# An antibody Fv against a phage integrase SAM-like domain

A histidine in a loop is the most distinctive residue of this site, and both chains of the starting antibody reach for it. The target is a bacterial phage integrase N-terminal SAM-like domain-containing protein. The structures and effects described here come from a structural model: they are plausible predictions that no experiment has checked.

Target sequence: MTSLRQQMTDEMQLRGLASRTQQSYLNAVRQLAEYYHKPPDQISEEELRAYFLHLMKEKQLSPSSCRVAHYAIRFLYVHTLGQRWPDGLVVRPQMSIYTL

Starting Fv: VH: QVQLQESGPGLVAPSQSLSITCTVSGFSVNDYFINWVRQPPGKGLEWLGMIFDFDVLFYNSALKSRLSISKDNSKSQVFLKMNSLHTDDTARYYCARSVSGAMDYWGQGTTLTVSS VL: DIVLTQSPASLSASVGETVTITCRASGNIHNRLAWYQQKQGKSPQLLVYSASNLADGVPSRFSGSGSGTQYSLKINSLQPEDFGSYYCQHDDGTSYTFGGGTKLEIK

Predicted structure:
């Protein structure tokens, strides 16, 4: 059985993501799992929303850091797990435009 | 049926190292947090650390310098190593699976005695 | 680090009685608390998670309650199989912490 981390890594490699980006994405998912003490595939939409608010309001991460966390977690859910991204879960830090 | 089973050396001399193995079945070791907990004779429970996928590792801060937790996904095993043993490390050692901070399945435990 | 203080440390009661065991935290733990039962010579078993949710298969005579820094486990109408030790446990974000335990003995 391929671990979720290995599945995510394989998807990133198939899409040609730079090695530095792959490491950033894996670190972001690691931090999510550490925050909830939960396997990432058991984290709810409500918990994801609270996590992104935590990053922006409590940790006060820069807009670029919030975008990396958003892209990494979206990559896990959409491209690795094959799940639909929740319609209302949009992370758009001020002064930034996502080009996805 | 979810099962966890610990195996270890039973008796170890002071200053030596301990290695205990937790073998799991009924679930993938990659899908859950696996914890180590110990209980000295007649005393309470002490959490030692936990491991999950994505390089997630936590240790009891008081014991961190002596502890190492690792896993082998292909064998469905989690390992606890503890260095520089002394008689206070005599205890029953458990592995337990957790989700959301609660340990829902425990092994039967294995006893370690540290004695000359 | 959060410290958990259980009281009482030991307790004697008769079958049919109702008992309450408490767990006090040194700071607000936001209902992130579990209760475990450990019978003599056996592994701990989860009774309650998230302060008040009974684990699967746990008899309804067990109930958890509390909020903030004060939490309780109540056992209604004690049965012979309920005697043993009880532990609370908190998840503090980077580690788990157990209370000191409460030994429940038959009178």

HC and LC mark the antibody's heavy and light chains, each numbered sequentially. The histidine is target H37, followed in its loop by K38 and P39, and the site extends across neighboring helices. The starting design serves as the initial running best.

## CDR-H2 and CDR-H1 against the helices and loop

Step 1 is HC F52I. The phenylalanine rests against target A33, P39 and P40. The variant scores far below the running best, and the model cannot place it reliably. A flat ring probably covers this alanine and proline surface in a way that branched isoleucine cannot.

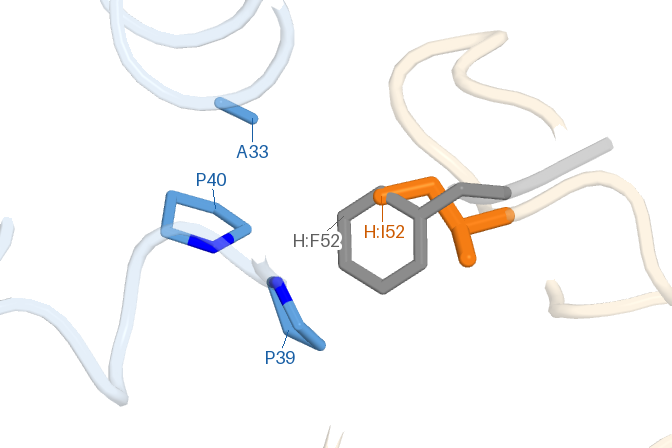
HC F52I beside target A33, P39 and P40, with the old side chain gray, the new one orange and target residues blue. Dashes in these pictures mark polar contacts in a single prediction; the discussion ignores those that don't recur across predictions.

Step 2, HC D53N, changes an aspartate that forms a salt bridge with target R5 and a hydrogen bond to its backbone. The result is a much poorer predicted binder with no dependable pose. Asparagine keeps the size but drops the charge, which suggests that a carboxylate suits this spot, where a target helix begins and backbone NH groups tend to be exposed.

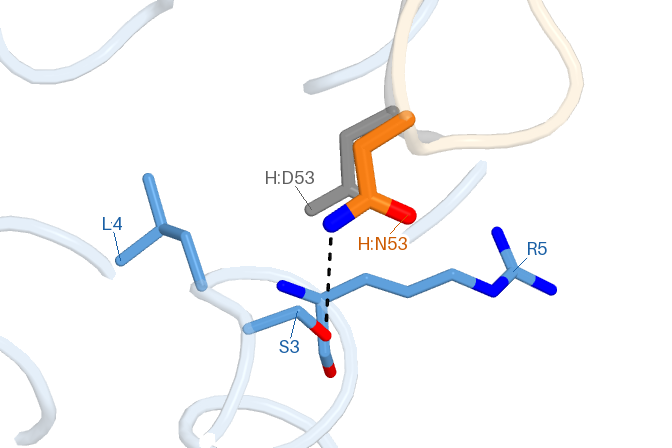
HC D53N near target S3, L4 and R5.

Step 3 tries HC D53L at the same contact with target R5. It too scores far below the running best, and its placement is uncertain. Leucine offers neither charge nor a hydrogen bond acceptor, so it likely leaves these polar groups without a partner.

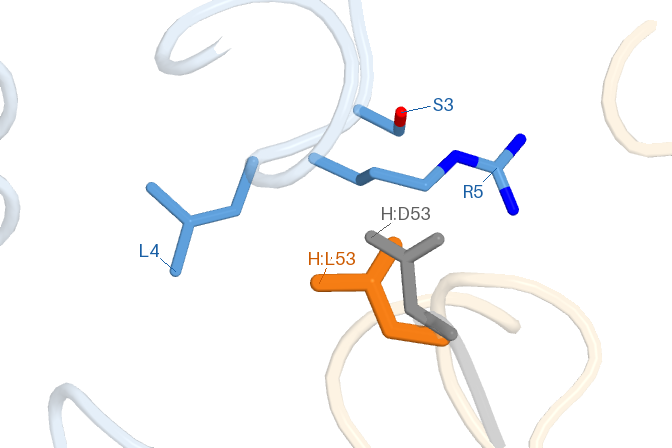
HC D53L, overlaid on the earlier design's pose, with target S3, L4 and R5.

Step 4 moves to CDR-H1 with HC F33Y, where the ring lies along target H37, K38 and P39. This is a far poorer predicted binder, without a trustworthy pose. The only addition is a hydroxyl, which may be crowded or buried unpaired against the loop.

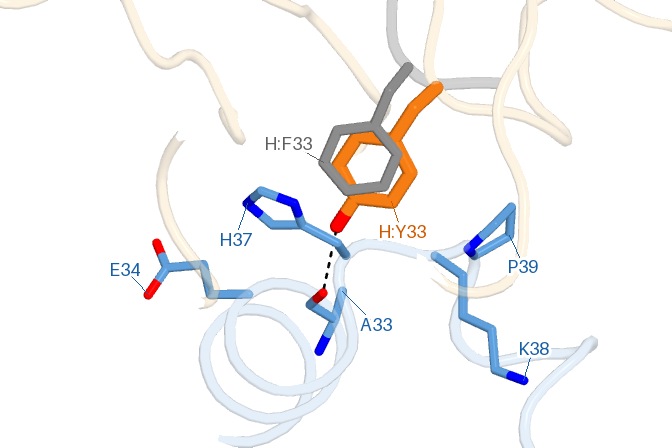
HC F33Y with target A33, E34, H37, K38 and P39.

Step 5 makes the mutation HC F52Y, at the ring covering target A33, P39 and P40. It scores above the running best and is carried forward. Tyrosine keeps the same partners. Nearby, HC D53 gains a hydrogen bond to the target L4 backbone but loses its salt bridge with R5, and HC F54 loses contact with target P40. Keeping the ring probably preserves the fit while the loop settles differently, though the contacts do not clearly explain the gain. That particular salt bridge appears dispensable.

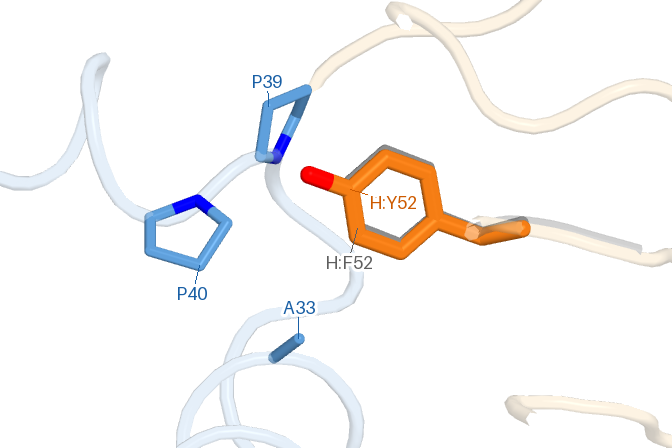
HC F52Y against target A33, P39 and P40.

## The light chain edge and the aromatic contacts

Step 6 is LC S95V, in CDR-L3, where the serine only grazes target H37. The variant is a poorer predicted binder. Valine makes no lasting contact with the target. Its branched, nonpolar side chain may disturb a loop that carries other partners of H37, but the contacts say little about the cause.

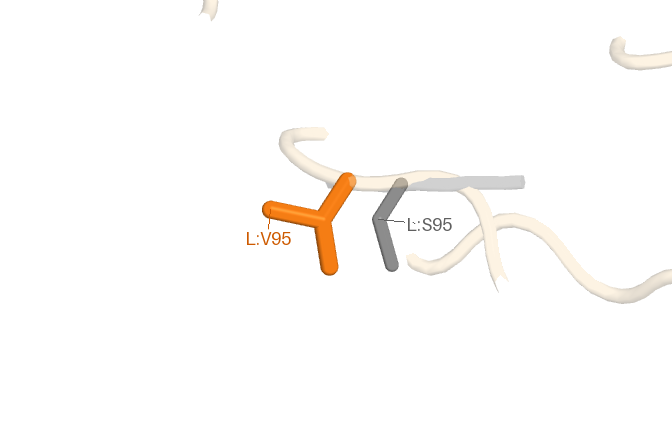
LC S95V, with no target residue close enough to be drawn.

In step 7, HC F54L replaces a ring nestled among target L4, R5, L26, V29 and R30. The design scores far below the running best, and no convincing pose emerges. Leucine is also hydrophobic, but it is probably too small to span this patch of aliphatic side chains and arginine stems.

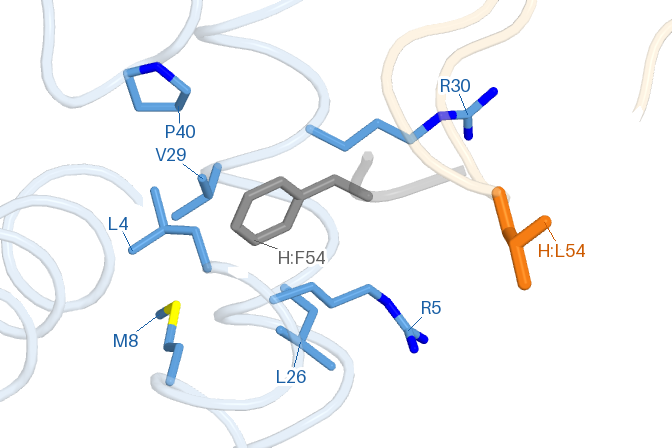
HC F54L, laid onto the earlier design's pose, among target L4, R5, L26, V29 and R30.

Step 8, HC Y52L, alters the tyrosine lying on target A33, P39 and P40. A much poorer predicted binder results, with no settled position on the target. As with isoleucine, hydrophobicity alone seems insufficient: prolines stack well against aromatic faces, and leucine has none to offer.

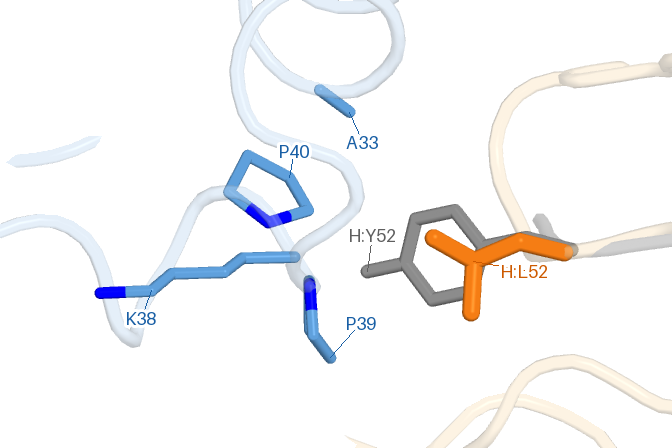
HC Y52L with target A33, K38, P39 and P40.

Step 9 is LC R32F, in CDR-L1. The arginine makes only glancing contact with target Y35, Y36 and H37. The variant scores far below the running best and cannot be placed with confidence. Such light contacts do not account for so large a drop. A flexible, charged residue may simply suit this edge better than a rigid ring.

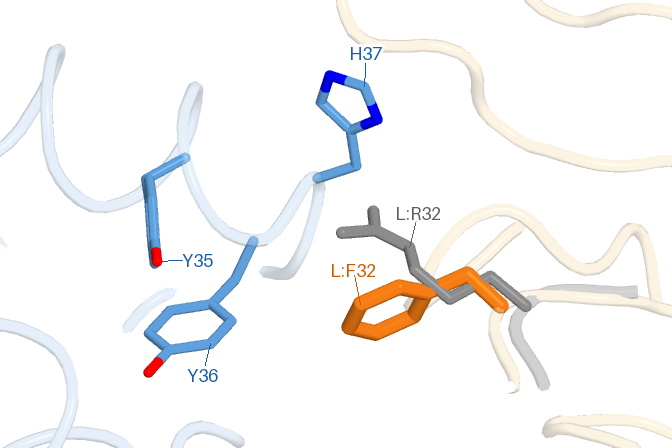
LC R32F near target Y35, Y36 and H37.

Step 10 repeats HC F33Y, now alongside HC Y52, with the phenylalanine touching target A33, H37, K38 and P39. Once more it is a far poorer predicted binder with an unreliable pose. The same result in both backgrounds supports the idea that this position does not accommodate a hydroxyl.

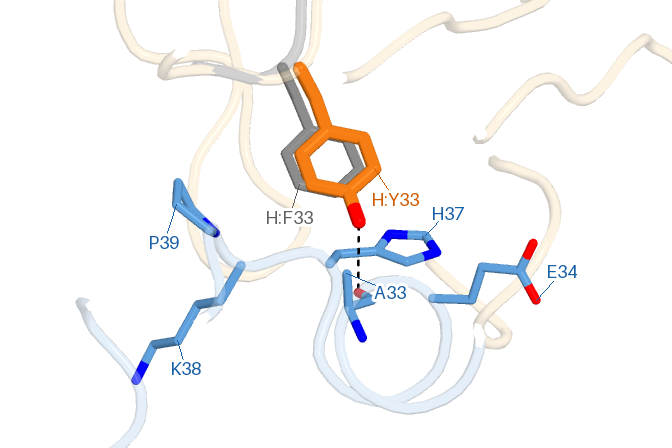
HC F33Y beside target A33, E34, H37, K38 and P39.

## The CDR3 loops around target H37

Step 11 pairs HC G101S with LC T94S. Both original residues just brush target H37. The pair scores above the running best, and both mutations are carried forward. HC S101 lightly touches target Y36 and H37, LC S94 remains marginal to H37, and HC F58 gains contact with the histidine. Small adjustments in these loops may let the antibody close around H37 more snugly, but neither mutation can be credited alone.

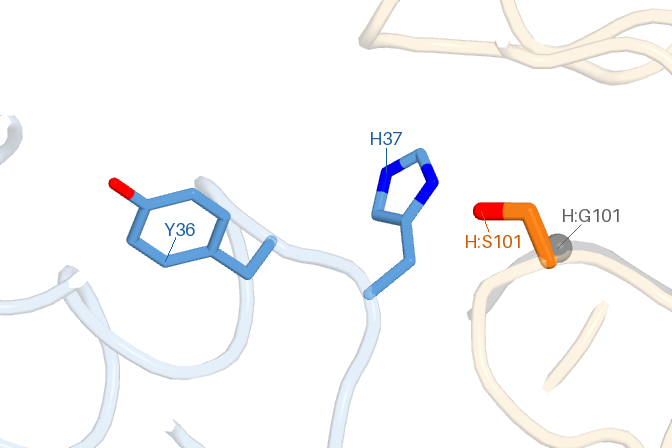
HC G101S near target Y36 and H37.

## CDR-H2 and its neighbors along the helices

Step 12 combines HC D53E and HC F54I. The aspartate now hydrogen bonds to target S3 and leans on R5, while the phenylalanine sits among target L4, R5, L26, V29 and R30. Together the mutations give a much poorer predicted binder, and the pose is unresolved. Glutamate keeps the charge but may overreach, and isoleucine removes the ring, as leucine does in step 7. Either could be responsible.

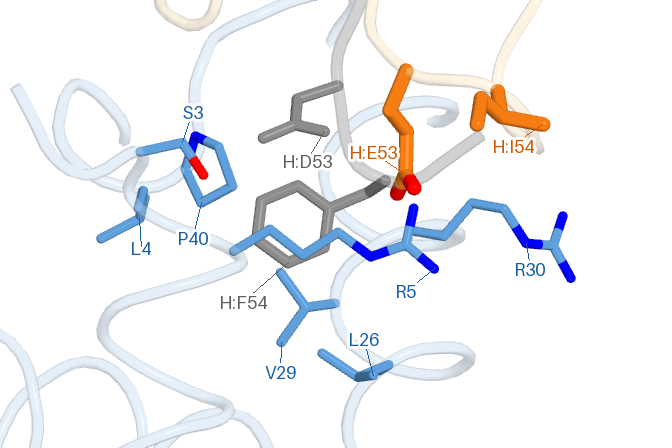
HC D53E and HC F54I, overlaid on the earlier design's pose, with target S3, L4, R5, L26, V29 and R30.

Step 13 brings HC Y32S and HC Y52V. The first tyrosine skims target P39 and Q42, and the second covers target A33, P39 and P40. This design scores far below the running best, with no credible placement. Losing the ring at HC 52 could be enough, given steps 1 and 8, so the effect of HC Y32S remains unknown.

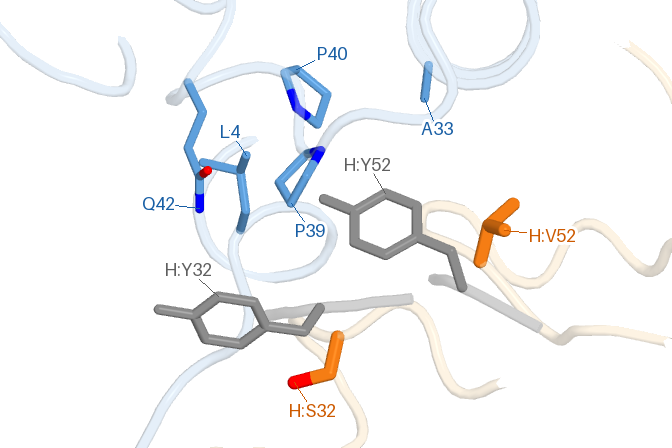
HC Y32S and HC Y52V with target L4, A33, P39, P40 and Q42.

Step 14, HC V56A, trims a valine that lies against target R30 and E34. The variant is a poorer predicted binder. Alanine still reaches E34 but no longer R30, and the hydrogen bond from the LC G93 backbone to target H37 disappears. Valine's methyl groups likely fill space against the stems of these charged residues and help steady the wider interface.

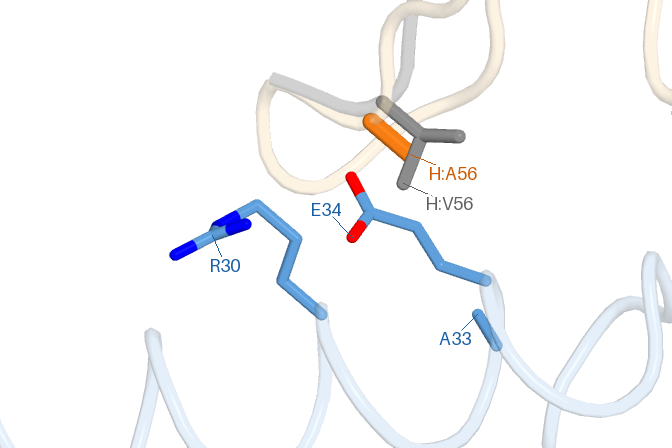
HC V56A beside target R30, A33 and E34.

Step 15 joins HC F54L with HC D55M. The phenylalanine contacts target L4, R5, L26, V29 and R30, and the aspartate forms a salt bridge with R5. The combination scores far below the running best, and the model finds no reliable arrangement. Methionine cannot form a salt bridge, but HC F54L alone causes a large drop in step 7, so the cost of HC D55M cannot be separated.

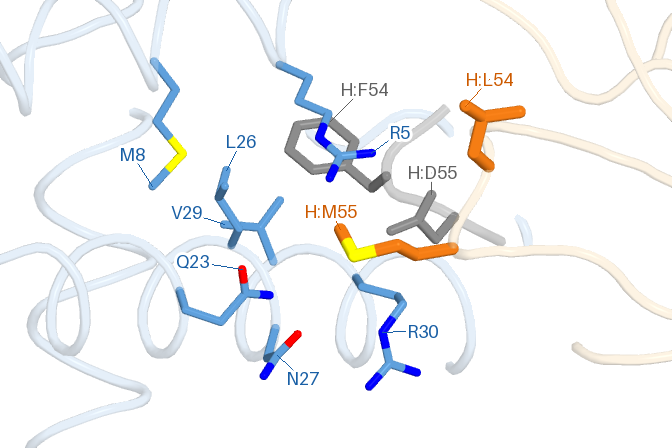
HC F54L and HC D55M, laid onto the earlier design's pose, near target R5, M8, L26, V29 and R30.

## The whole interface

The overall best is the design from step 11, carrying HC F52Y, HC G101S and LC T94S. It is a far better predicted binder than the start, although confidence in its modelled interface is only moderate.

Final Fv: VH: QVQLQESGPGLVAPSQSLSITCTVSGFSVNDYFINWVRQPPGKGLEWLGMIYDFDVLFYNSALKSRLSISKDNSKSQVFLKMNSLHTDDTARYYCARSVSSAMDYWGQGTTLTVSS VL: DIVLTQSPASLSASVGETVTITCRASGNIHNRLAWYQQKQGKSPQLLVYSASNLADGVPSRFSGSGSGTQYSLKINSLQPEDFGSYYCQHDDGSSYTFGGGTKLEIK

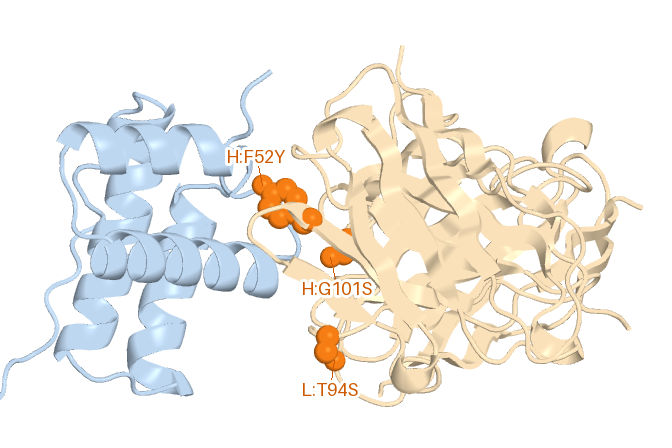
The final complex, with the target pale blue, the binder pale orange and side chains that differ from the start shown as orange spheres.

The predictions favor aromatic side chains at the center of the interface. These are phenylalanine at HC 33 along the target H37–P39 loop, tyrosine ahead of phenylalanine at HC 52 over target A33, P39 and P40, and phenylalanine at HC 54 in the patch around target L4, L26 and V29. Beside them, they favor aspartate at HC 53 near target S3 and R5, and valine over alanine at HC 56. HC D55 supplies a salt bridge to target R5, though it is never changed alone.

In the final model, target H37 is surrounded by HC F33, M50 and F58, with hydrogen bonds from LC D91, LC Y96 and the LC G93 backbone. Serines at HC 101 and LC 94 are favored as a pair at its rim. The predictions argue against aliphatic replacements at HC 52 or 54, a hydroxyl on HC F33, neutral substitutes for HC D53, and the hydrophobic swaps LC R32F and LC S95V, even though those light chain positions hardly meet the target.